# Designing a minibinder against a sulfurtransferase

How does a small helical protein grip a surface that is both greasy and charged? This site on a sulfurtransferase presents methionine, isoleucine and proline side chains, which favor burial, alongside arginines, serines and an aspartate, which need water or polar partners. An 85-residue minibinder has to accommodate both. The structures and outcomes described here are all computed, and none is measured.

Target sequence: MSKSITIEGREIPLDKEGYLRNLDDWSPAVAEYMATSEDIDLTEAHWEVLRLLQDFYRQFELSPAMRPLVKYVGQQLGADKGRSIYLMQLFPPSPARVASKIAGLPKPTNCL

Starting binder: SEARLRMIEKQVEAGIADPESVFVAAYDVIKHGTNREARMMYNILDKLRKKLEADGSDEALDDADVAKYVMMKVQEELARRAANQ

Predicted structure:
């Protein structure tokens, strides 16, 4: 059975792992649904990372794996945030995967 | 299951475990595992942490900090369950 959710009166198709099938379907309400499904309450710290991921995707047309994500966060938000523990605290258990899902981006690949 | 955790433990001891895969398994155990599985996972994470600290590279030390954090989360879950028993 195809997976979908209803957000603000729209049927939004998801893949088996809960990622958006159409990236243009993303909205803050979709992000809140995705975060809730991952047991995450979105804070300002979460949103600033999610926006960075979306900016990364616009620039490079891919979702970053964990190491590039940590590096990018450090470059853009400061070395104190460019740490795996910072991202793990925000997006457990797999920060690059979880954050990309909430940001409405494709699943990161380990083979860049 | 305990068999899956024994395999992960062997991979960590052999130095071939992917840290992210171990962390994912740990959160699965927190959510769905038994107390015995949680204690096993804590020990597996401790072994991973020691291996990463011995490696000493910036990347390994970054992951060692995560391993310590996840160990704390496992202990918090065990404590939560004990308070509810």
């Amino acid at each position: 059975m195809s997976k979908s959710i209803t957000i603000e009166g729209r049927e939004i198709p998801l893949d088996k792992e809960g990622y958006l099938r159409n990236l243009d379907d993303w909205s803050p309400a979709v992000a809140e649904y995705m975060a809730t499904s991952e047991d995450i309450d979105l804070t300002e710290a979460h949103w600033e990372v999610l926006r960075l991921l979306q900016d990364f995707y616009r620039q490079f047309e891919l979702s970053p794996a964990m190491r590039p994500l940590v590096k990018y966060v450090g470059q853009q938000l400061g070395a104190d945030k460019g740490r795996s523990i910072y991202l793990m605290q925000l997006f457990p258990p797999s920060p690059a995967r979880v954050a990309s899902k909430i940001a409405g981006l494709p699943k990161p690949t380990n083979c860049l | 299951s305990e068999a899956r955790l024994r395999m992960i433990e062997k991979q960590v001891e052999a130095g071939i475990a992917d840290p992210e895969s171990v962390f994912v398994a740990a959160y699965d155990v927190i959510k769905h595992g038994t107390n015995r599985e949680a204690r096993m996972m804590y020990n597996i994470l401790d072994k991973l942490r020691k291996k990463l600290e011995a490696d000493g590279s910036d990347e390994a030390l970054d992951d060692a900090d995560v391993a310590k954090y996840v160990m704390m989360k496992v202990q918090e879950e065990l404590a939560r369950r004990a308070a509810n028993q």

In the starting model, the binder's helix 2 lies across the target's Met88 and the loop from Pro92 to Ser94, and also reaches Asp39. Its helix 4 meets the target's Arg67 and the stretch from Arg83 to Gln89. Each mutant is built on the current lead, initially this design, and compared with it. Substitutions always refer to the binder.

## 1. What does Arg6→Glu + Asp65→Glu do?

This mutant scores above the starting design and becomes the current lead. Glu65, on helix 4, keeps the aspartate's salt bridge to the target's Arg83 and adds contact with Ile85, plausibly through its extra methylene. Position 6, on helix 1, has no lasting target contact in either form, though a contribution from it cannot be excluded.

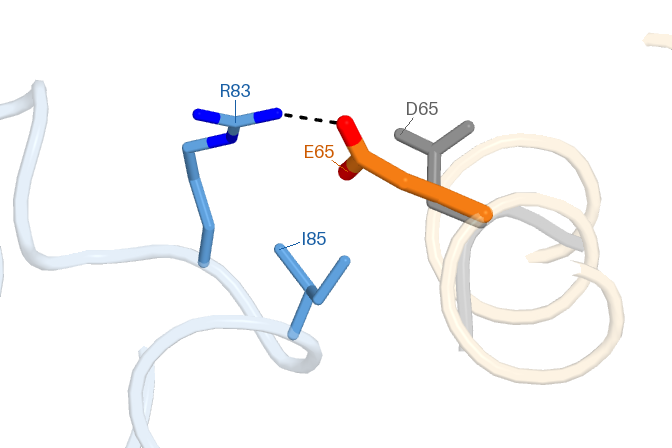
Asp65→Glu beside the target's Arg83 and Ile85, with the old side chain gray, the new one orange and target residues blue. In every panel, a dashed line is a polar contact in that particular model; a bond that most other predictions lack is treated as absent in the text.

## 2. How does Tyr69→His fare?

It ranks far worse than the current lead. On helix 4, tyrosine rests against the target's Ile85, Met88 and Gln89, whereas histidine retains only Ile85. The smaller, more polar ring probably covers too little of this patch.

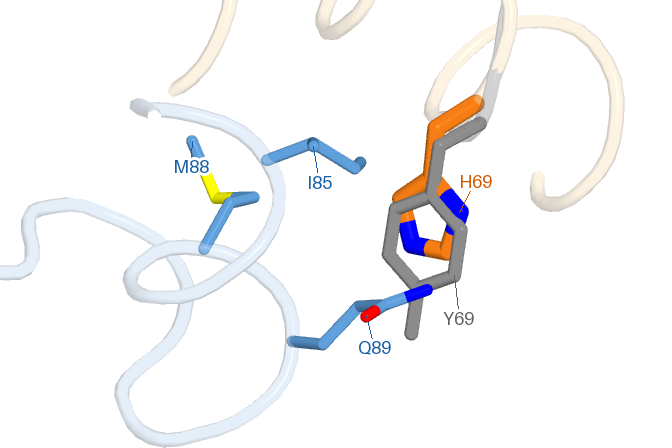
Tyr69→His with the target's Ile85, Met88 and Gln89.

## 3. What comes of Glu20→Tyr + Lys31→His + Asp62→Gln?

The mutant is a poorer predicted binder. On helix 2, Tyr20 trades a hydrogen bond to the target's Ser94 for contact with its Met66, Pro95 and Leu112, while His31 loses lysine's salt bridge to Asp39. On helix 4, Gln62 still hydrogen-bonds to the target's Ser84 but fits against it less closely. The binder's Tyr27 gains contact with Met88, yet the added packing apparently fails to repay these losses.

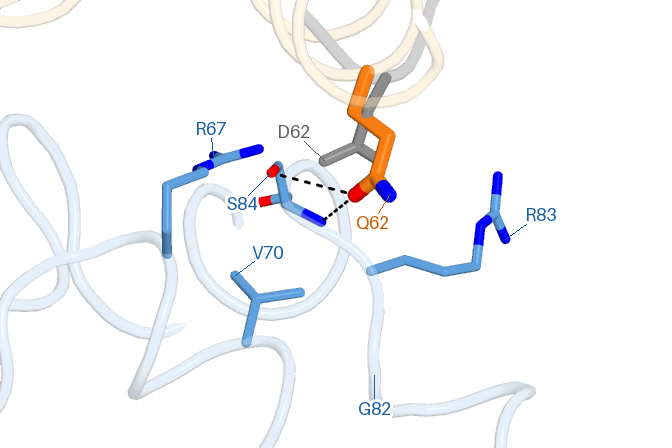
Asp62→Gln with the target's Arg67, Arg83, Ser84 and nearby residues.

## 4. Where does Glu20→Leu + Glu65→Gln land?

It comes out behind in the prediction. Leu20 cannot hydrogen-bond to the target's Ser94 and only grazes that region. Neutral Gln65 gives up the Arg83 salt bridge and merely brushes Arg83 and Ile85. The binder's Val24 picks up the target's Leu112, but losing the carboxylates seems to matter more.

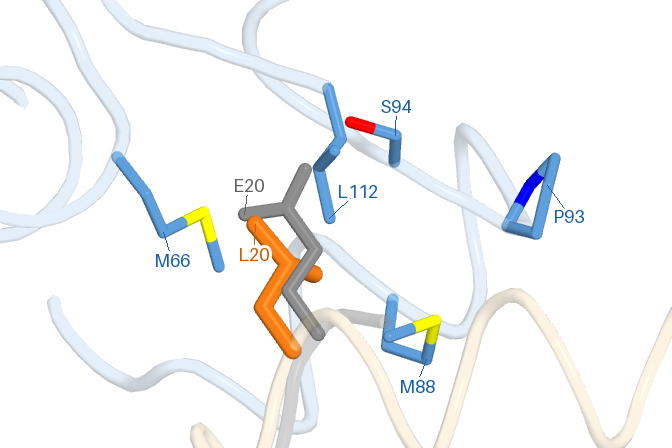
Glu20→Leu among the target's Met88, Pro93, Ser94 and Leu112.

## 5. What happens with Asp62→Asn + Asp63→Ser + Glu65→Val?

This mutant scores far below the current lead, and the prediction cannot place it reliably on the target. Asp62 had hydrogen-bonded to the side chain and backbone of the target's Ser84, Asp63 had skimmed that serine, and Glu65 had engaged Arg83 and Ile85. Stripping three acids from helix 4 near target arginines may be the cause.

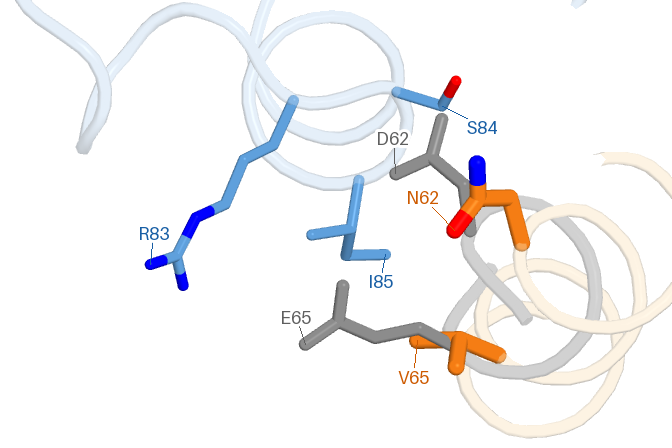
Asp62→Asn and Glu65→Val with the target's Arg83, Ser84 and Ile85.

## 6. How does Val24→Ser + Tyr27→Phe compare?

It underperforms badly in silico, with no dependable binding geometry. In the current lead, both helix 2 residues lean on the target's Pro93, and Tyr27 also covers Pro92. Serine sheds nonpolar surface and phenylalanine lacks the hydroxyl, but their effects cannot be separated here.

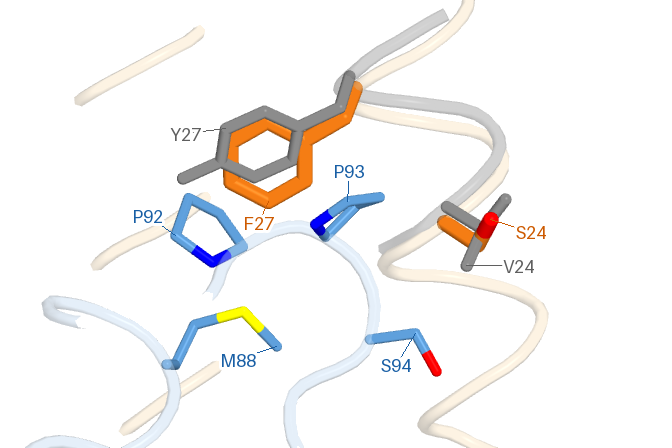
Val24→Ser and Tyr27→Phe near the target's Pro92, Pro93 and Ser94.

## 7. What is the effect of Glu20→Gln + Val24→Thr + Lys31→Ser?

The mutant ranks worse. Gln20 lies against the target's Ser94 and shifts its hydrogen bond to the Pro93 backbone. Thr24 only brushes Pro93 and Ser94, where valine sat firmly on the proline, and Ser31 loses the Asp39 salt bridge. Looser packing and the missing charge pair could each contribute.

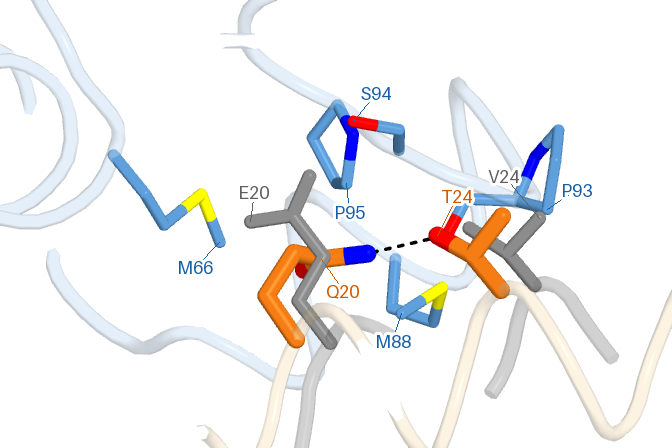
Glu20→Gln and Val24→Thr with the target's Pro93, Ser94 and neighbors.

## 8. What does Asp62→Gln + Glu65→Trp bring?

The result is a far poorer predicted binder whose position on the target is uncertain. The acids that met the target's Ser84 and Arg83 are both replaced. Gln62 still allowed a modelled complex in mutant 3, so suspicion falls on the bulky, uncharged tryptophan or on the combination.

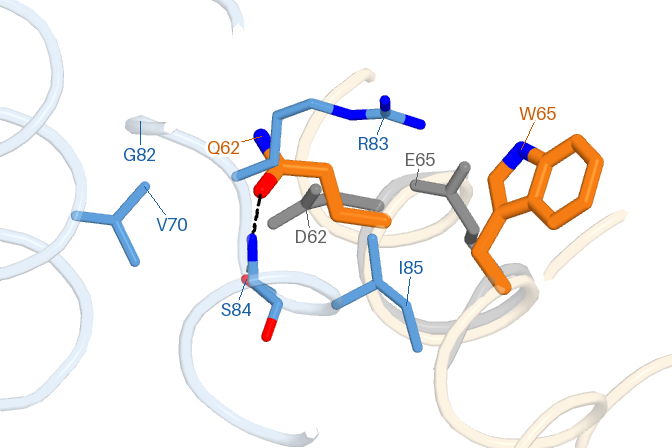
Asp62→Gln and Glu65→Trp near the target's Arg83, Ser84 and Ile85.

## 9. How does Tyr69→Ala turn out?

It falls far behind in the prediction, and no trustworthy complex emerges. A methyl group can hardly span the target's Ile85, Met88 and Gln89 as tyrosine does. Together with the histidine result, this suggests that position 69 needs a broad side chain.

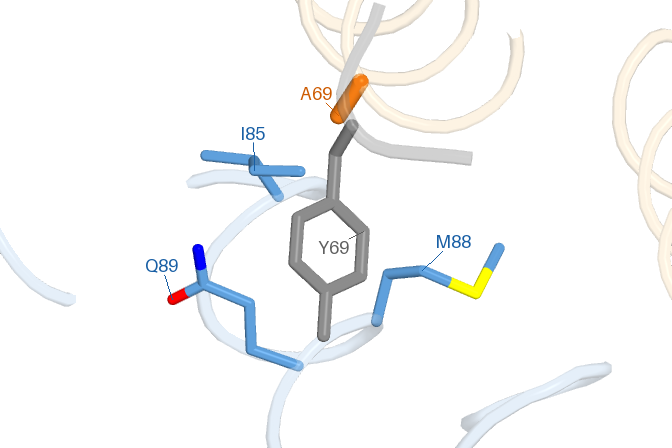
Tyr69→Ala with the target's Ile85, Met88 and Gln89.

## 10. What about Glu65→Met?

This substitution scores below the current lead. Methionine is long but uncharged, so the salt bridge to the target's Arg83 disappears, and only a faint touch on Ile85 remains. As a lone change, it is good evidence that length cannot stand in for the carboxylate.

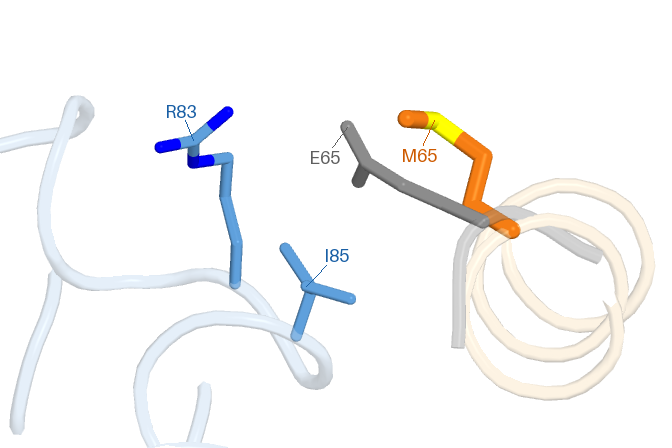
Glu65→Met beside the target's Arg83 and Ile85.

## 11. Where does Tyr27→Glu rank?

It ranks far worse, and the model settles on no reliable arrangement. Tyrosine lay over the target's Pro92 and Pro93, and aromatic faces pair well with proline rings. Glutamate removes that face and probably puts a charge against a surface unable to satisfy it.

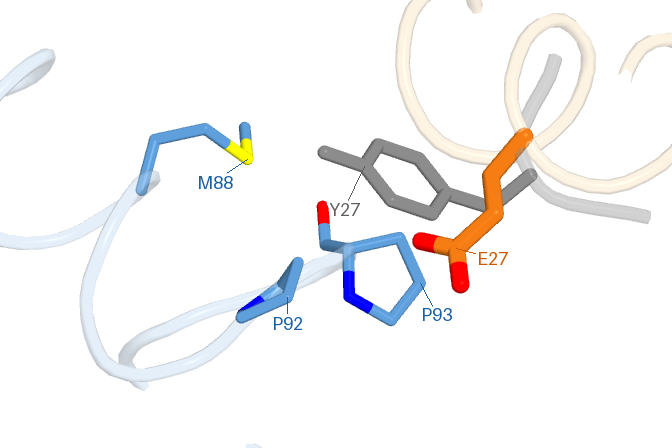
Tyr27→Glu with the target's Met88, Pro92 and Pro93.

## 12. What follows from Val24→Trp + Asp62→Thr?

The mutant underperforms by a wide margin in silico and cannot be positioned with confidence. Tryptophan may crowd the spot where valine met the target's Pro93, while threonine may not reproduce aspartate's hydrogen bonds to Ser84. Either could be responsible.

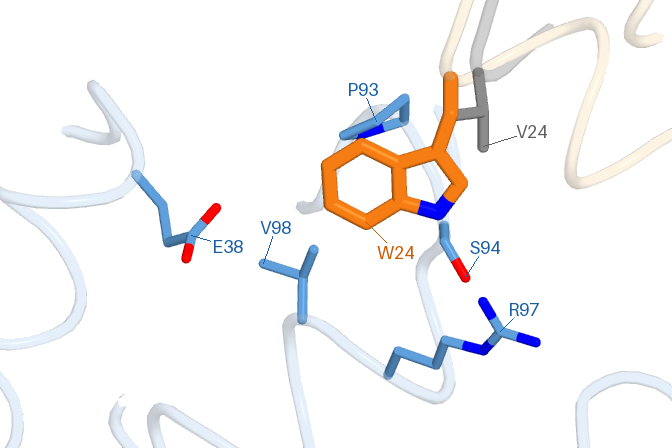
Val24→Trp near the target's Glu38, Pro93, Ser94, Arg97 and Val98.

## 13. How does Ser21→Val + Asn35→Asp + Asp63→Ser perform?

It comes out ahead in the prediction and becomes the current lead. On helix 2, Ser21 had no stable partner, but Val21 nestles against the target's Leu112, as the binder's Val24 now does too. Position 35, on helix 3, stays clear of the target, and Ser63 drops a marginal contact with Ser84. The new nonpolar packing is a plausible explanation, although no mutant isolates it.

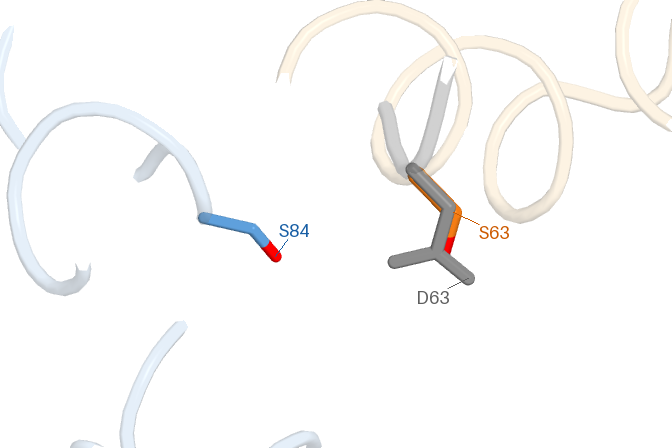
Asp63→Ser near the target's Ser84.

## 14. What does Ile16→Thr change?

This mutant is a far better predicted binder and takes over as the current lead. Position 16 lies in a binder loop, and neither isoleucine nor threonine keeps any contact with the target. The contacts do not explain the gain, and an effect on the loop's shape is only a guess.

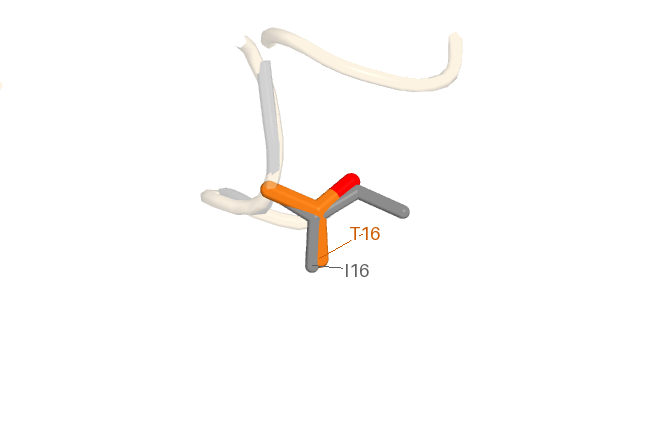
Ile16→Thr, with no target residue close enough to be drawn.

## 15. How does Glu20→Met + Phe23→Ile + Tyr69→Leu do?

It scores far below the current lead. Met20 exchanges the hydrogen bond to the target's Ser94 for contact with Met88, which Ile23 touches as phenylalanine did. Leu69 keeps Ile85 but loses Met88 and Gln89. That echoes histidine at this position and may account for much of the drop, though the other substitutions could share in it.

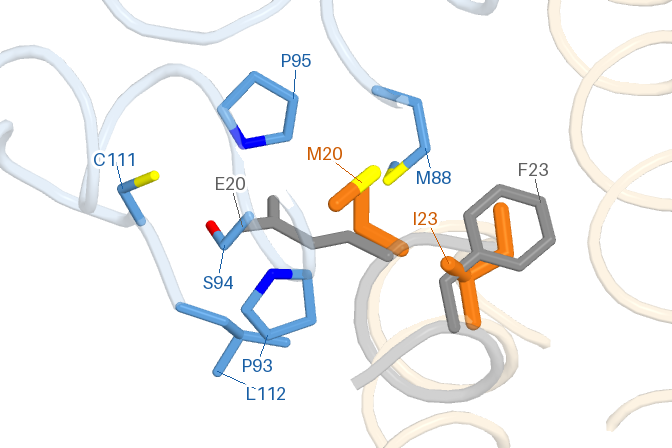
Glu20→Met and Phe23→Ile with the target's Met88, Pro93, Ser94 and nearby residues.

## 16. What results from Tyr27→Leu + Val66→Tyr?

The mutant ranks far worse, leaving no credible placement on the target. Leucine removes the aromatic ring from the target's Pro92 and Pro93. On helix 4, tyrosine may be too large for the space valine fills against Ser84, Ile85 and Met88.

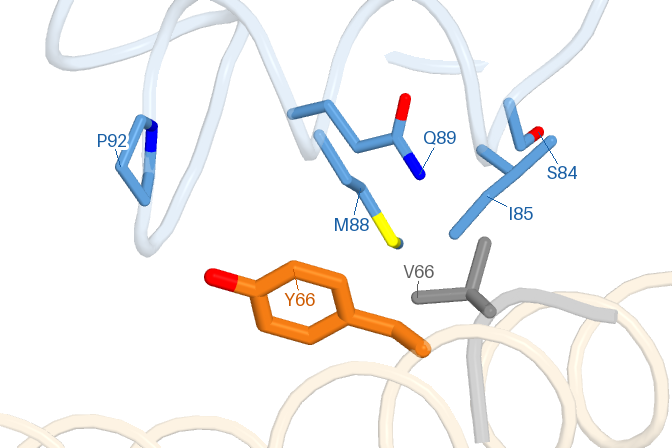
Val66→Tyr with the target's Ser84, Ile85, Met88, Gln89 and Pro92.

## What does this target want from a binder?

The best design overall is mutant 14, which carries Arg6→Glu + Ile16→Thr + Ser21→Val + Asn35→Asp + Asp63→Ser + Asp65→Glu. It ranks far better than the start, and its interface is predicted with confidence.

Final binder: SEARLEMIEKQVEAGTADPEVVFVAAYDVIKHGTDREARMMYNILDKLRKKLEADGSDEALDSAEVAKYVMMKVQEELARRAANQ

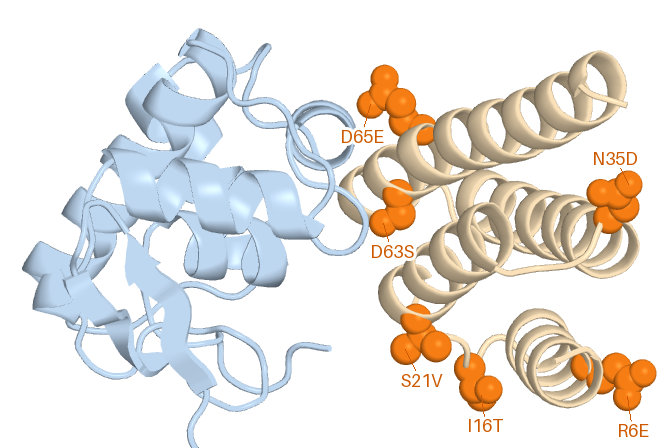
The final complex, with the target pale blue, the binder pale orange and side chains that differ from the start as orange spheres.

The predictions favor a nonpolar center built around two binder tyrosines: Tyr27 over the target's Pro92 and Pro93, and Tyr69 over Ile85, Met88 and Gln89. Around them, the binder's Phe23 meets Met88, while compact valines at 21, 24 and 66 fit against Leu112, Pro93 and Ile85 respectively. These supporting positions are changed only in combinations, so their preferences are less certain.

Among the polar positions, the clearest preference is the binder's Glu65, which serves both Arg83 and Ile85 on the target. The favored design also pairs its Asp62 with the target's Ser84, Glu20 with Ser94, Lys31 with Asp39, and Glu59, never varied, with Arg67. Outside the interface, threonine is favored over isoleucine at binder position 16.

The predictions argue against shrinking Tyr69, putting an acid at position 27 or neutralizing Glu65. More tentatively, they discourage bulky rings at 24 and 66, and trading the binder's salt bridges and hydrogen bonds for extra nonpolar contact.